Editing a minibinder against a ketosteroid isomerase-like protein from Longispora

The surface in question lay toward the C-terminal end of the target, a ketosteroid isomerase-like protein from Longispora, where two helical stretches are joined by a short loop. The binder was a helical miniprotein of 90 residues. All structures and binding effects here came from model predictions, and none should be taken as an experimental finding.

Target sequence: MSDILETIDTLYAALDARDGDAMAACYHPEARFRDPLFDLRGAEIGAMWRMLTSRSEDLRAEVSDIRVTGDTKALAHWTARYTFGQRPVVNEVRAAYRFADDARIIDHVDAFDLTYWAGQALGGIPALVTRMPGGAGLLRRKVRRQLDAHMAQSGE

Starting binder: GKLSLEEKIKYLKKMEKIDDFEEMIKLLKEFLANSDEDDEATDLLKMLMELLESYIKEGNLTPEEKKERMKYGKKFARFMAEEYEKELKQ

The two are predicted to dock like this:
Amino acid sequence: MSDILETIDTLYAALDARDGDAMAACYHPEARFRDPLFDLRGAEIGAMWRMLTSRSEDLRAEVSDIRVTGDTKALAHWTARYTFGQRPVVNEVRAAYRFADDARIIDHVDAFDLTYWAGQALGGIPALVTRMPGGAGLLRRKVRRQLDAHMAQSGE
Amino acid sequence: GKLSLEEKIKYLKKMEKIDDFEEMIKLLKEFLANSDEDDEATDLLKMLMELLESYIKEGNLTPEEKKERMKYGKKFARFMAEEYEKELKQ
Repeated sequence: MSDILETIDTLYAALDARDGDAMAACYHPEARFRDPLFDLRGAEIGAMWRMLTSRSEDLRAEVSDIRVTGDTKALAHWTARYTFGQRPVVNEVRAAYRFADDARIIDHVDAFDLTYWAGQALGGIPALVTRMPGGAGLLRRKVRRQLDAHMAQSGE
Repeated sequence: GKLSLEEKIKYLKKMEKIDDFEEMIKLLKEFLANSDEDDEATDLLKMLMELLESYIKEGNLTPEEKKERMKYGKKFARFMAEEYEKELKQ
């Protein structure tokens, strides 16, 4: 119980410090991460956090409402505040976690309003596209291509 | 080759008036082929084109669903035409 609470606190302290390596260390090597933009496994999770934290100079994050819901499960709420390109973003996220025996995260699901995020981060047209059938999928493919390019460039 | 700002506006306004899904996609493809630019506006148009194309490939759309998706295409065309008009006046 206390070990999984420490993992959650460490993850968001690392995010708030924009420390992608420390974030990656919170995950089990076989972990899965899913949110409205990504569906990632293993080393891809660390690569995504390194990409996002390396591209922001002003990202701040805060976790709250942590609730242990089972021996290896928890829920939380977290907020990220950052500038994406020239656009300010405040993203409110509800998270669910499952933990391995060593208290590392092995399943992580984040939920947030994709259309609201897209409107803040990308502008009105991407927000409109996310409401169209298949639009969220198209945006997911675009961000996946960005992650693949990042991993190729960084050697990950 | 490349379309001038005025030509881009004319293409987008023509798309706004199209009532046929496949004709709209054909026109968008022609626009993109002649725009061959790597900018944010072109990337957004590519996203929309892929989405509209996937609707055609589904093949199961009712007439009402086609009209609804055409409406999004027309809103997009109007928005982009207005953005290019602003750029032209600068």

Each variant was made from the best design so far, called the reference, and compared with it. The first reference was the starting binder, which the model could not place on the target with confidence.

Introducing isoleucine in place of Glu50 and leucine in place of Tyr72 into the binder decreased its predicted affinity. The edits removed a charge from helix 3 and an aromatic ring from helix 4. Neither design had a reliable pose, so contacts could not explain the drop, and both edits were discarded.

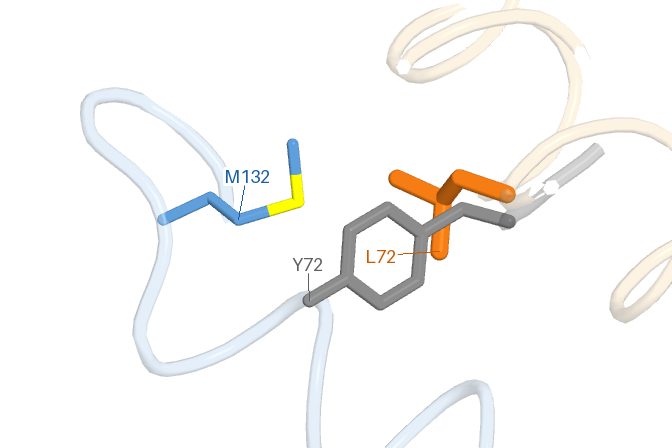
Leucine in place of Tyr72 near the target's Met132, with the old binder overlaid on the new pose, the old side chain gray, the new one orange and target residues blue. In every panel, a dashed line is a polar contact in that particular model; some don't hold up in repeat predictions, and the text doesn't count them.

With arginine in place of Leu48 and phenylalanine in place of Leu51, the variant's predicted affinity was seemingly lower than the reference's. Helix 3 had traded two leucines for a charge and a bulky ring, but the binding geometry remained uncertain and neither edit could be singled out. The starting binder stayed the reference.

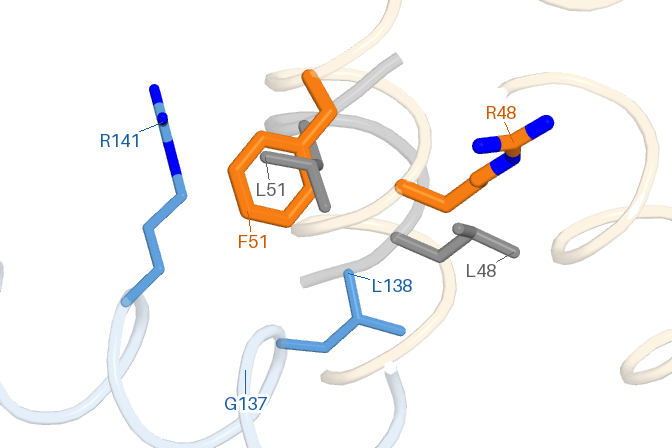
Arginine in place of Leu48 and phenylalanine in place of Leu51, with the old binder overlaid on the new pose and the target's Gly137, Leu138 and Arg141.

Glutamate in place of Lys75 was expected to strengthen the complex greatly. A credible pose appeared, in which this helix 4 residue lay against the target's Leu128 and formed a salt bridge with its Arg131. A lysine there would have brought positive charge close to that arginine, so the reversal plausibly turned repulsion into attraction. This variant became the reference.

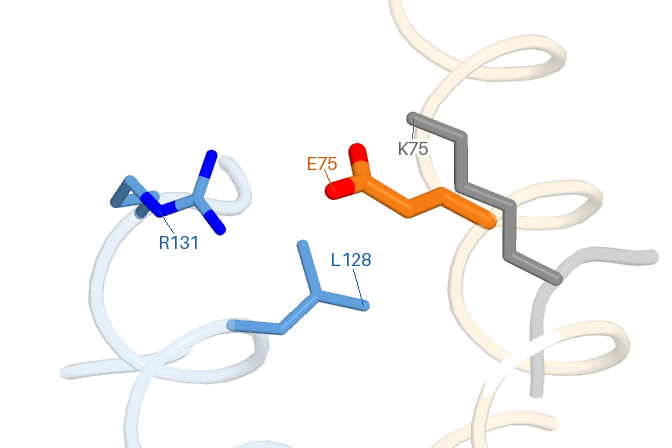
Glutamate in place of Lys75, with the target's Leu128 and Arg131.

The predicted outcome for phenylalanine in place of Tyr55 and arginine in place of Phe76 was a large loss. In the reference, Tyr55 on helix 3 rested on the target's Pro133 and hydrogen-bonded to its backbone, while Phe76 on helix 4 covered the target's Ile125, Leu128 and Val129. One edit removed the hydroxyl and the other put a charge against a greasy patch. Either might explain why the pose became unreliable, and neither was kept.

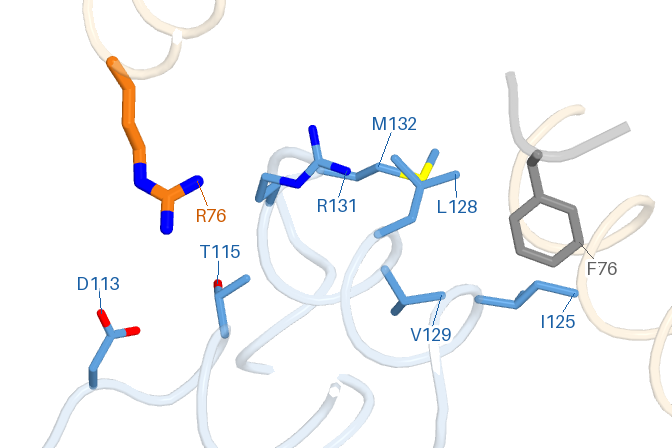
Arginine in place of Phe76, overlaid on the earlier pose, with target residues including Ile125, Leu128, Val129, Arg131 and Met132.

With valine in place of Leu27 and alanine in place of Glu83, the binder likely ranked above the reference. Position 27 on helix 2 had no lasting contact with the target either way. Glu83 on helix 4 had grazed the target's Ile125, and the alanine made no stable contact. Removing a carboxylate from beside a hydrophobic residue may have helped, though the edits were never separated. Both were carried forward.

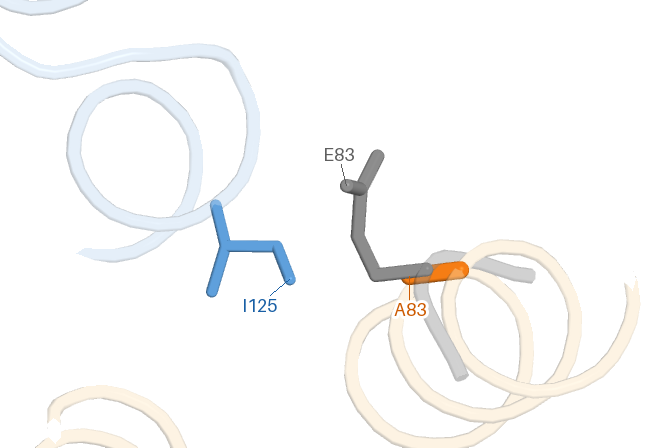
Alanine in place of Glu83, with the target's Ile125.

Introducing phenylalanine in place of Leu12 left the predicted affinity about the same. Neither side chain engaged the target from this spot on helix 1. Elsewhere, the binder's Asp43 gained a salt bridge to the target's Lys142 and its Leu48 reached the target's Met132, without any clear benefit. The reference stood.

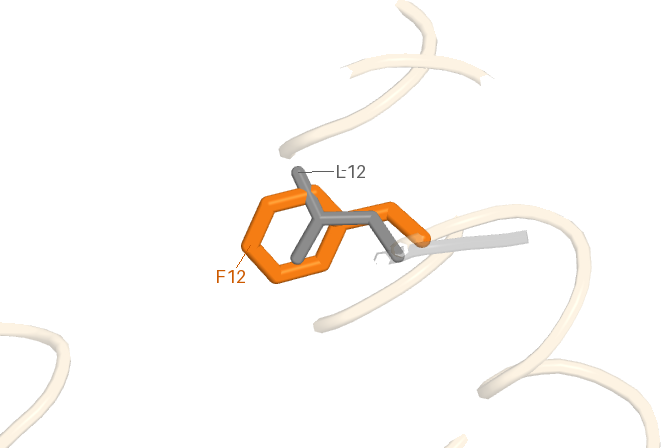
Phenylalanine in place of Leu12, with no target residue near enough to draw.

For leucine 44 and phenylalanine 76, the variant carrying phenylalanine in place of Leu44 and glutamine in place of Phe76 had a far lower predicted affinity than the reference. Leu44 on helix 3 had nestled against the target's Ile125 and Pro126, adjoining the patch under Phe76, and the variant could no longer be placed reliably. Both polar replacements of Phe76 had now accompanied large losses, suggesting a need for a hydrophobic side chain, although each came with a second edit. Here the larger ring at 44 could also have crowded the interface. Both edits were dropped.

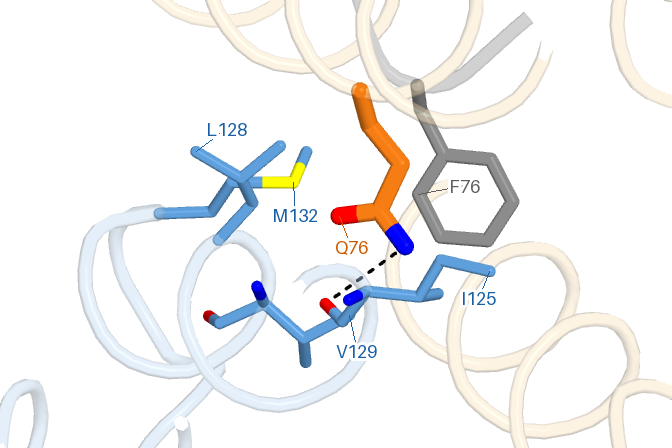
Glutamine in place of Phe76, with the target's Ile125, Leu128, Val129 and Met132.

Tyrosine in place of Arg69 together with leucine in place of Phe79, both on helix 4, was expected to weaken the complex considerably. Tyr69 kept the arginine's contact with the target's Pro133 and added a hydrogen bond to its backbone, but Leu79 gave up the ring's contacts with the target's Ile125 and Leu128. The pose shifted: the binder's Leu44 moved from the target's Ile125 to its Val129 and Leu138, and the binder's Glu50 and Leu51 lost the target's Leu138 and Met132, respectively. Even a new salt bridge from the binder's Asp43 to the target's Lys142 evidently did not compensate, and the reference was retained.

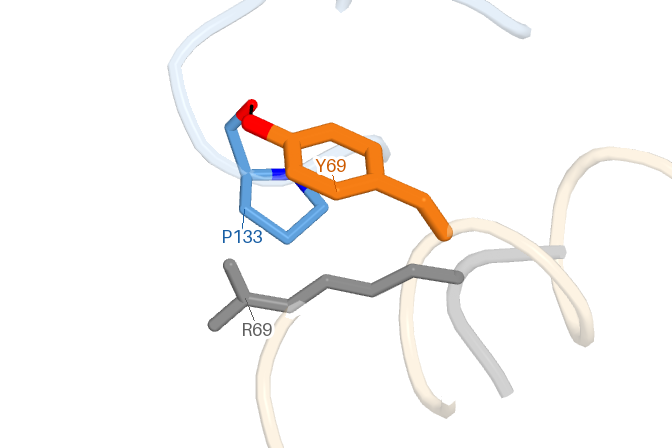
Tyrosine in place of Arg69, with the target's Pro133.

The modelled outcome for leucine in place of Tyr55 and aspartate in place of Glu75 was a heavy loss. No dependable pose remained. Leucine could not supply the tyrosine's hydrogen bond to the target's Pro133, and aspartate, though still negative, had less reach toward the target's Leu128 and Arg131. Both variants lacking the Tyr55 hydroxyl had fared badly, which hinted at its value without isolating it. Neither edit was kept.

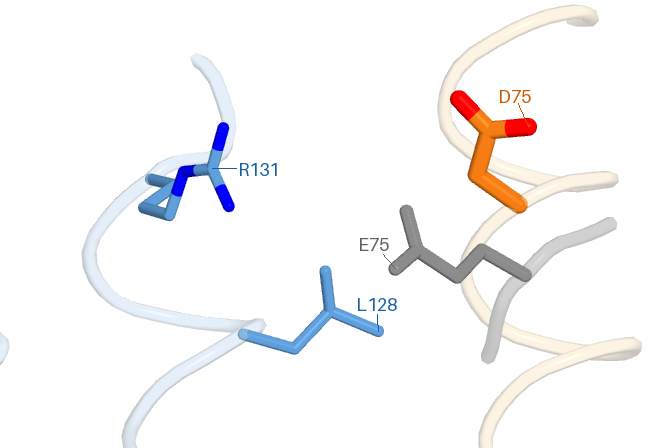
Aspartate in place of Glu75, with the target's Leu128 and Arg131.

With leucine in place of Phe79 on its own, the binder was predicted to rank above the reference. The leucine kept contact with the target's Ile125 but not its Leu128. The binder's Phe76 also lost Leu128, and its Glu75 lost the salt bridge to the target's Arg131, so the contacts did not explain the gain. The result did suggest that the earlier paired loss came from Tyr69, alone or in combination. This variant became the reference.

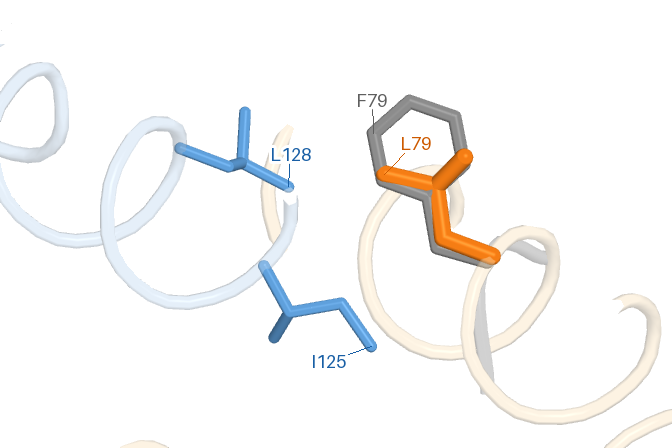
Leucine in place of Phe79, with the target's Ile125 and Leu128.

Introducing histidine in place of Arg69 sharply decreased the predicted affinity. The arginine had lain against the target's Pro133, and without it the pose was uncertain. Taken with the tyrosine variant, this suggested that a long, flexible, positively charged side chain suited the position better than a ring. Arg69 stayed.

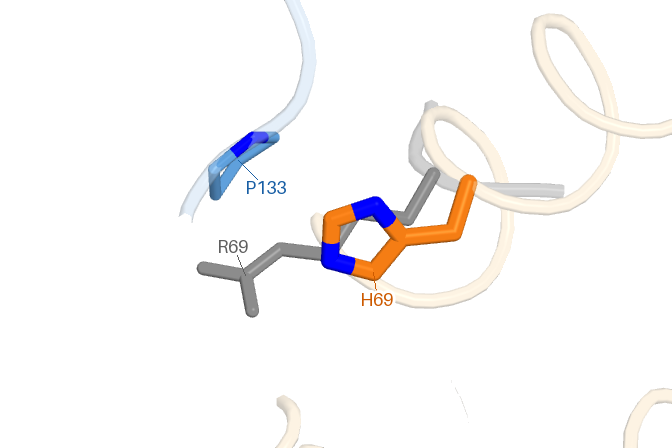
Histidine in place of Arg69, overlaid on the earlier pose, with the target's Pro133.

With valine in place of Thr42, the variant's computed affinity seemed about the same as the reference's. The two side chains are similar in shape, and neither made a persistent contact with the target from this part of helix 3. The edit was not adopted.

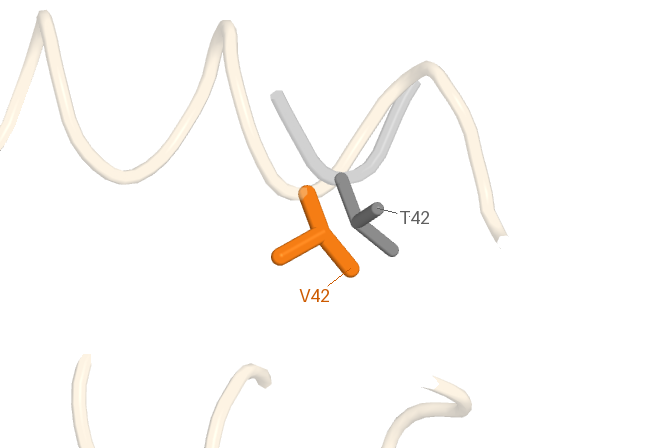
Valine in place of Thr42, with no target residue close enough to show.

Glutamate in place of Asp43 and alanine in place of Leu88 were expected to leave the complex essentially unchanged. Neither position, on helices 3 and 4 respectively, held a contact with the target before or after, which fitted the indifferent result. The reference remained as it was.

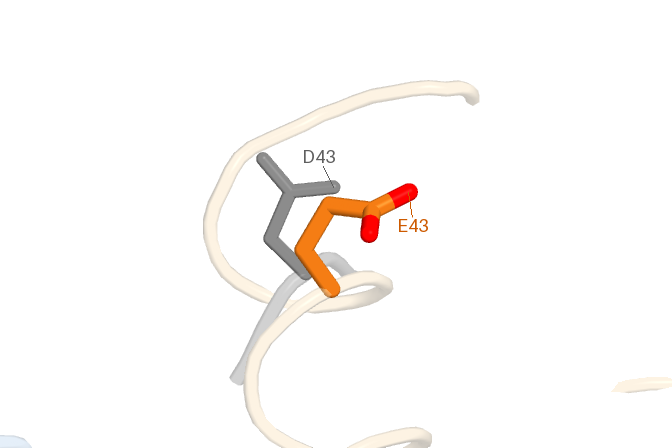
Glutamate in place of Asp43, with no target residue within drawing range.

The predicted outcome for glutamine in place of Met24 and asparagine in place of Glu58 was a large loss. These positions on helices 2 and 3 had no stable target contact in either design, yet the interface rearranged. The binder's Leu48 and Leu52 gained the target's Met132, and its Glu75 regained the salt bridge. Meanwhile, the binder's Met47, Tyr72 and Phe76 lost the target's Lys142, Arg131 and Val129, respectively. An indirect effect on the binder's own helix packing was possible but unproven. Both edits were discarded.

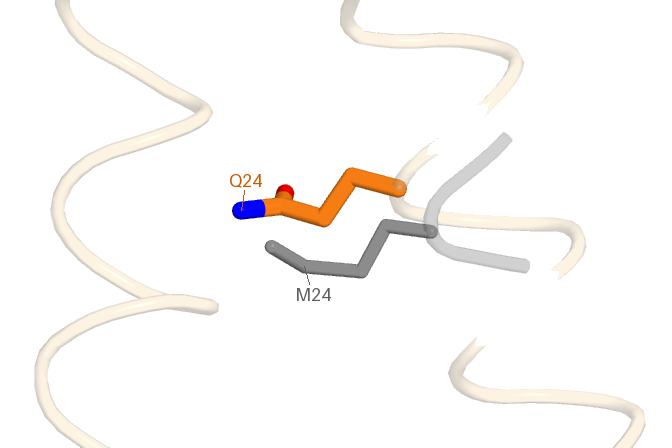
Glutamine in place of Met24, with the old binder overlaid on the new pose and no target residue near enough to draw.

With methionine in place of Leu51, the binder likely ranked below the reference in predicted affinity. The leucine on helix 3 had fitted against the target's Met132, Gly134, Gly135 and Leu138. Methionine kept Met132 and Leu138 and reached Val129, but left the glycines. The binder's Phe76 regained the target's Leu128, while its Met47 lost the target's Lys142. A compact, branched side chain probably suited the backbone exposed by the glycines better, consistent with the earlier loss involving phenylalanine here. Leu51 was retained.

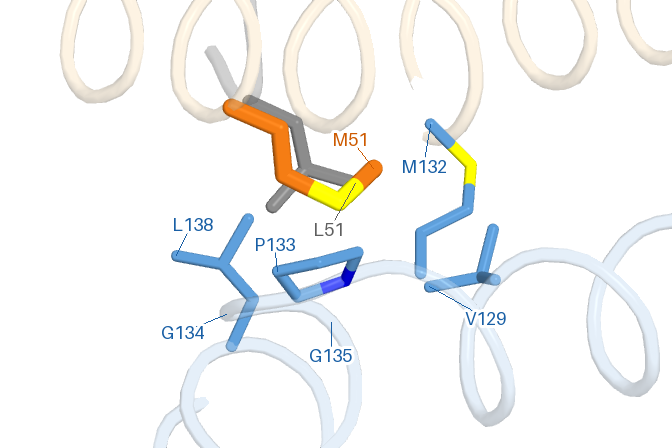
Methionine in place of Leu51, with the target's Val129, Met132, Pro133, Gly134, Gly135 and Leu138.

The best design overall therefore carried valine in place of Leu27, glutamate in place of Lys75, leucine in place of Phe79 and alanine in place of Glu83. It was predicted to bind far better than the starting binder, with a confidently modelled interface.

Final binder: GKLSLEEKIKYLKKMEKIDDFEEMIKVLKEFLANSDEDDEATDLLKMLMELLESYIKEGNLTPEEKKERMKYGKEFARLMAEAYEKELKQ

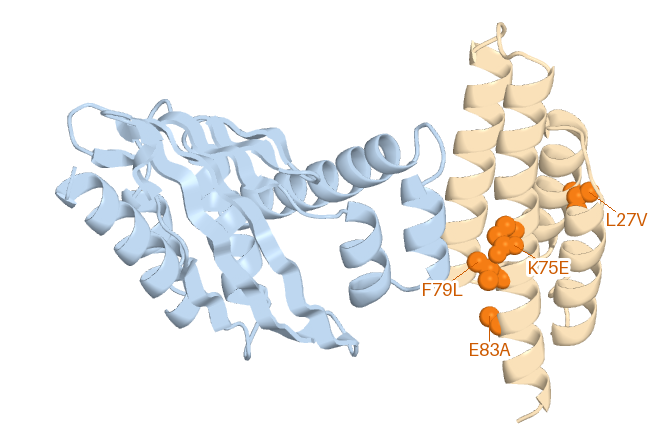
The whole final complex, with the target pale blue, the binder pale orange and the side chains that differ from the start as orange spheres.

For this target, the predictions favored a largely hydrophobic face built from helices 3 and 4. The binder's Leu44, Phe76, Leu79 and Met80 gathered around the target's Ile125, with leucine preferred to phenylalanine at 79. At the target's loop, the binder's Leu51 fitted against Met132 and the glycines, while its Tyr55 and Arg69 met Pro133, the tyrosine supplying a backbone hydrogen bond. The binder's Tyr72 spanned the target's Leu128, Arg131, Met132 and Pro133. Its Met47 and Glu50 covered the target's Leu138, with Met47 also touching Lys142 and Glu50 pairing with Arg141.

The models also favored glutamate over lysine at binder position 75, near the target's Arg131, even though that salt bridge did not persist in the final design. They disfavored rings at 69 and methionine at 51. On the weaker evidence of paired edits, they also argued against polar residues at 76, losing the hydroxyl at 55, and assuming that positions away from the interface were always safe to change.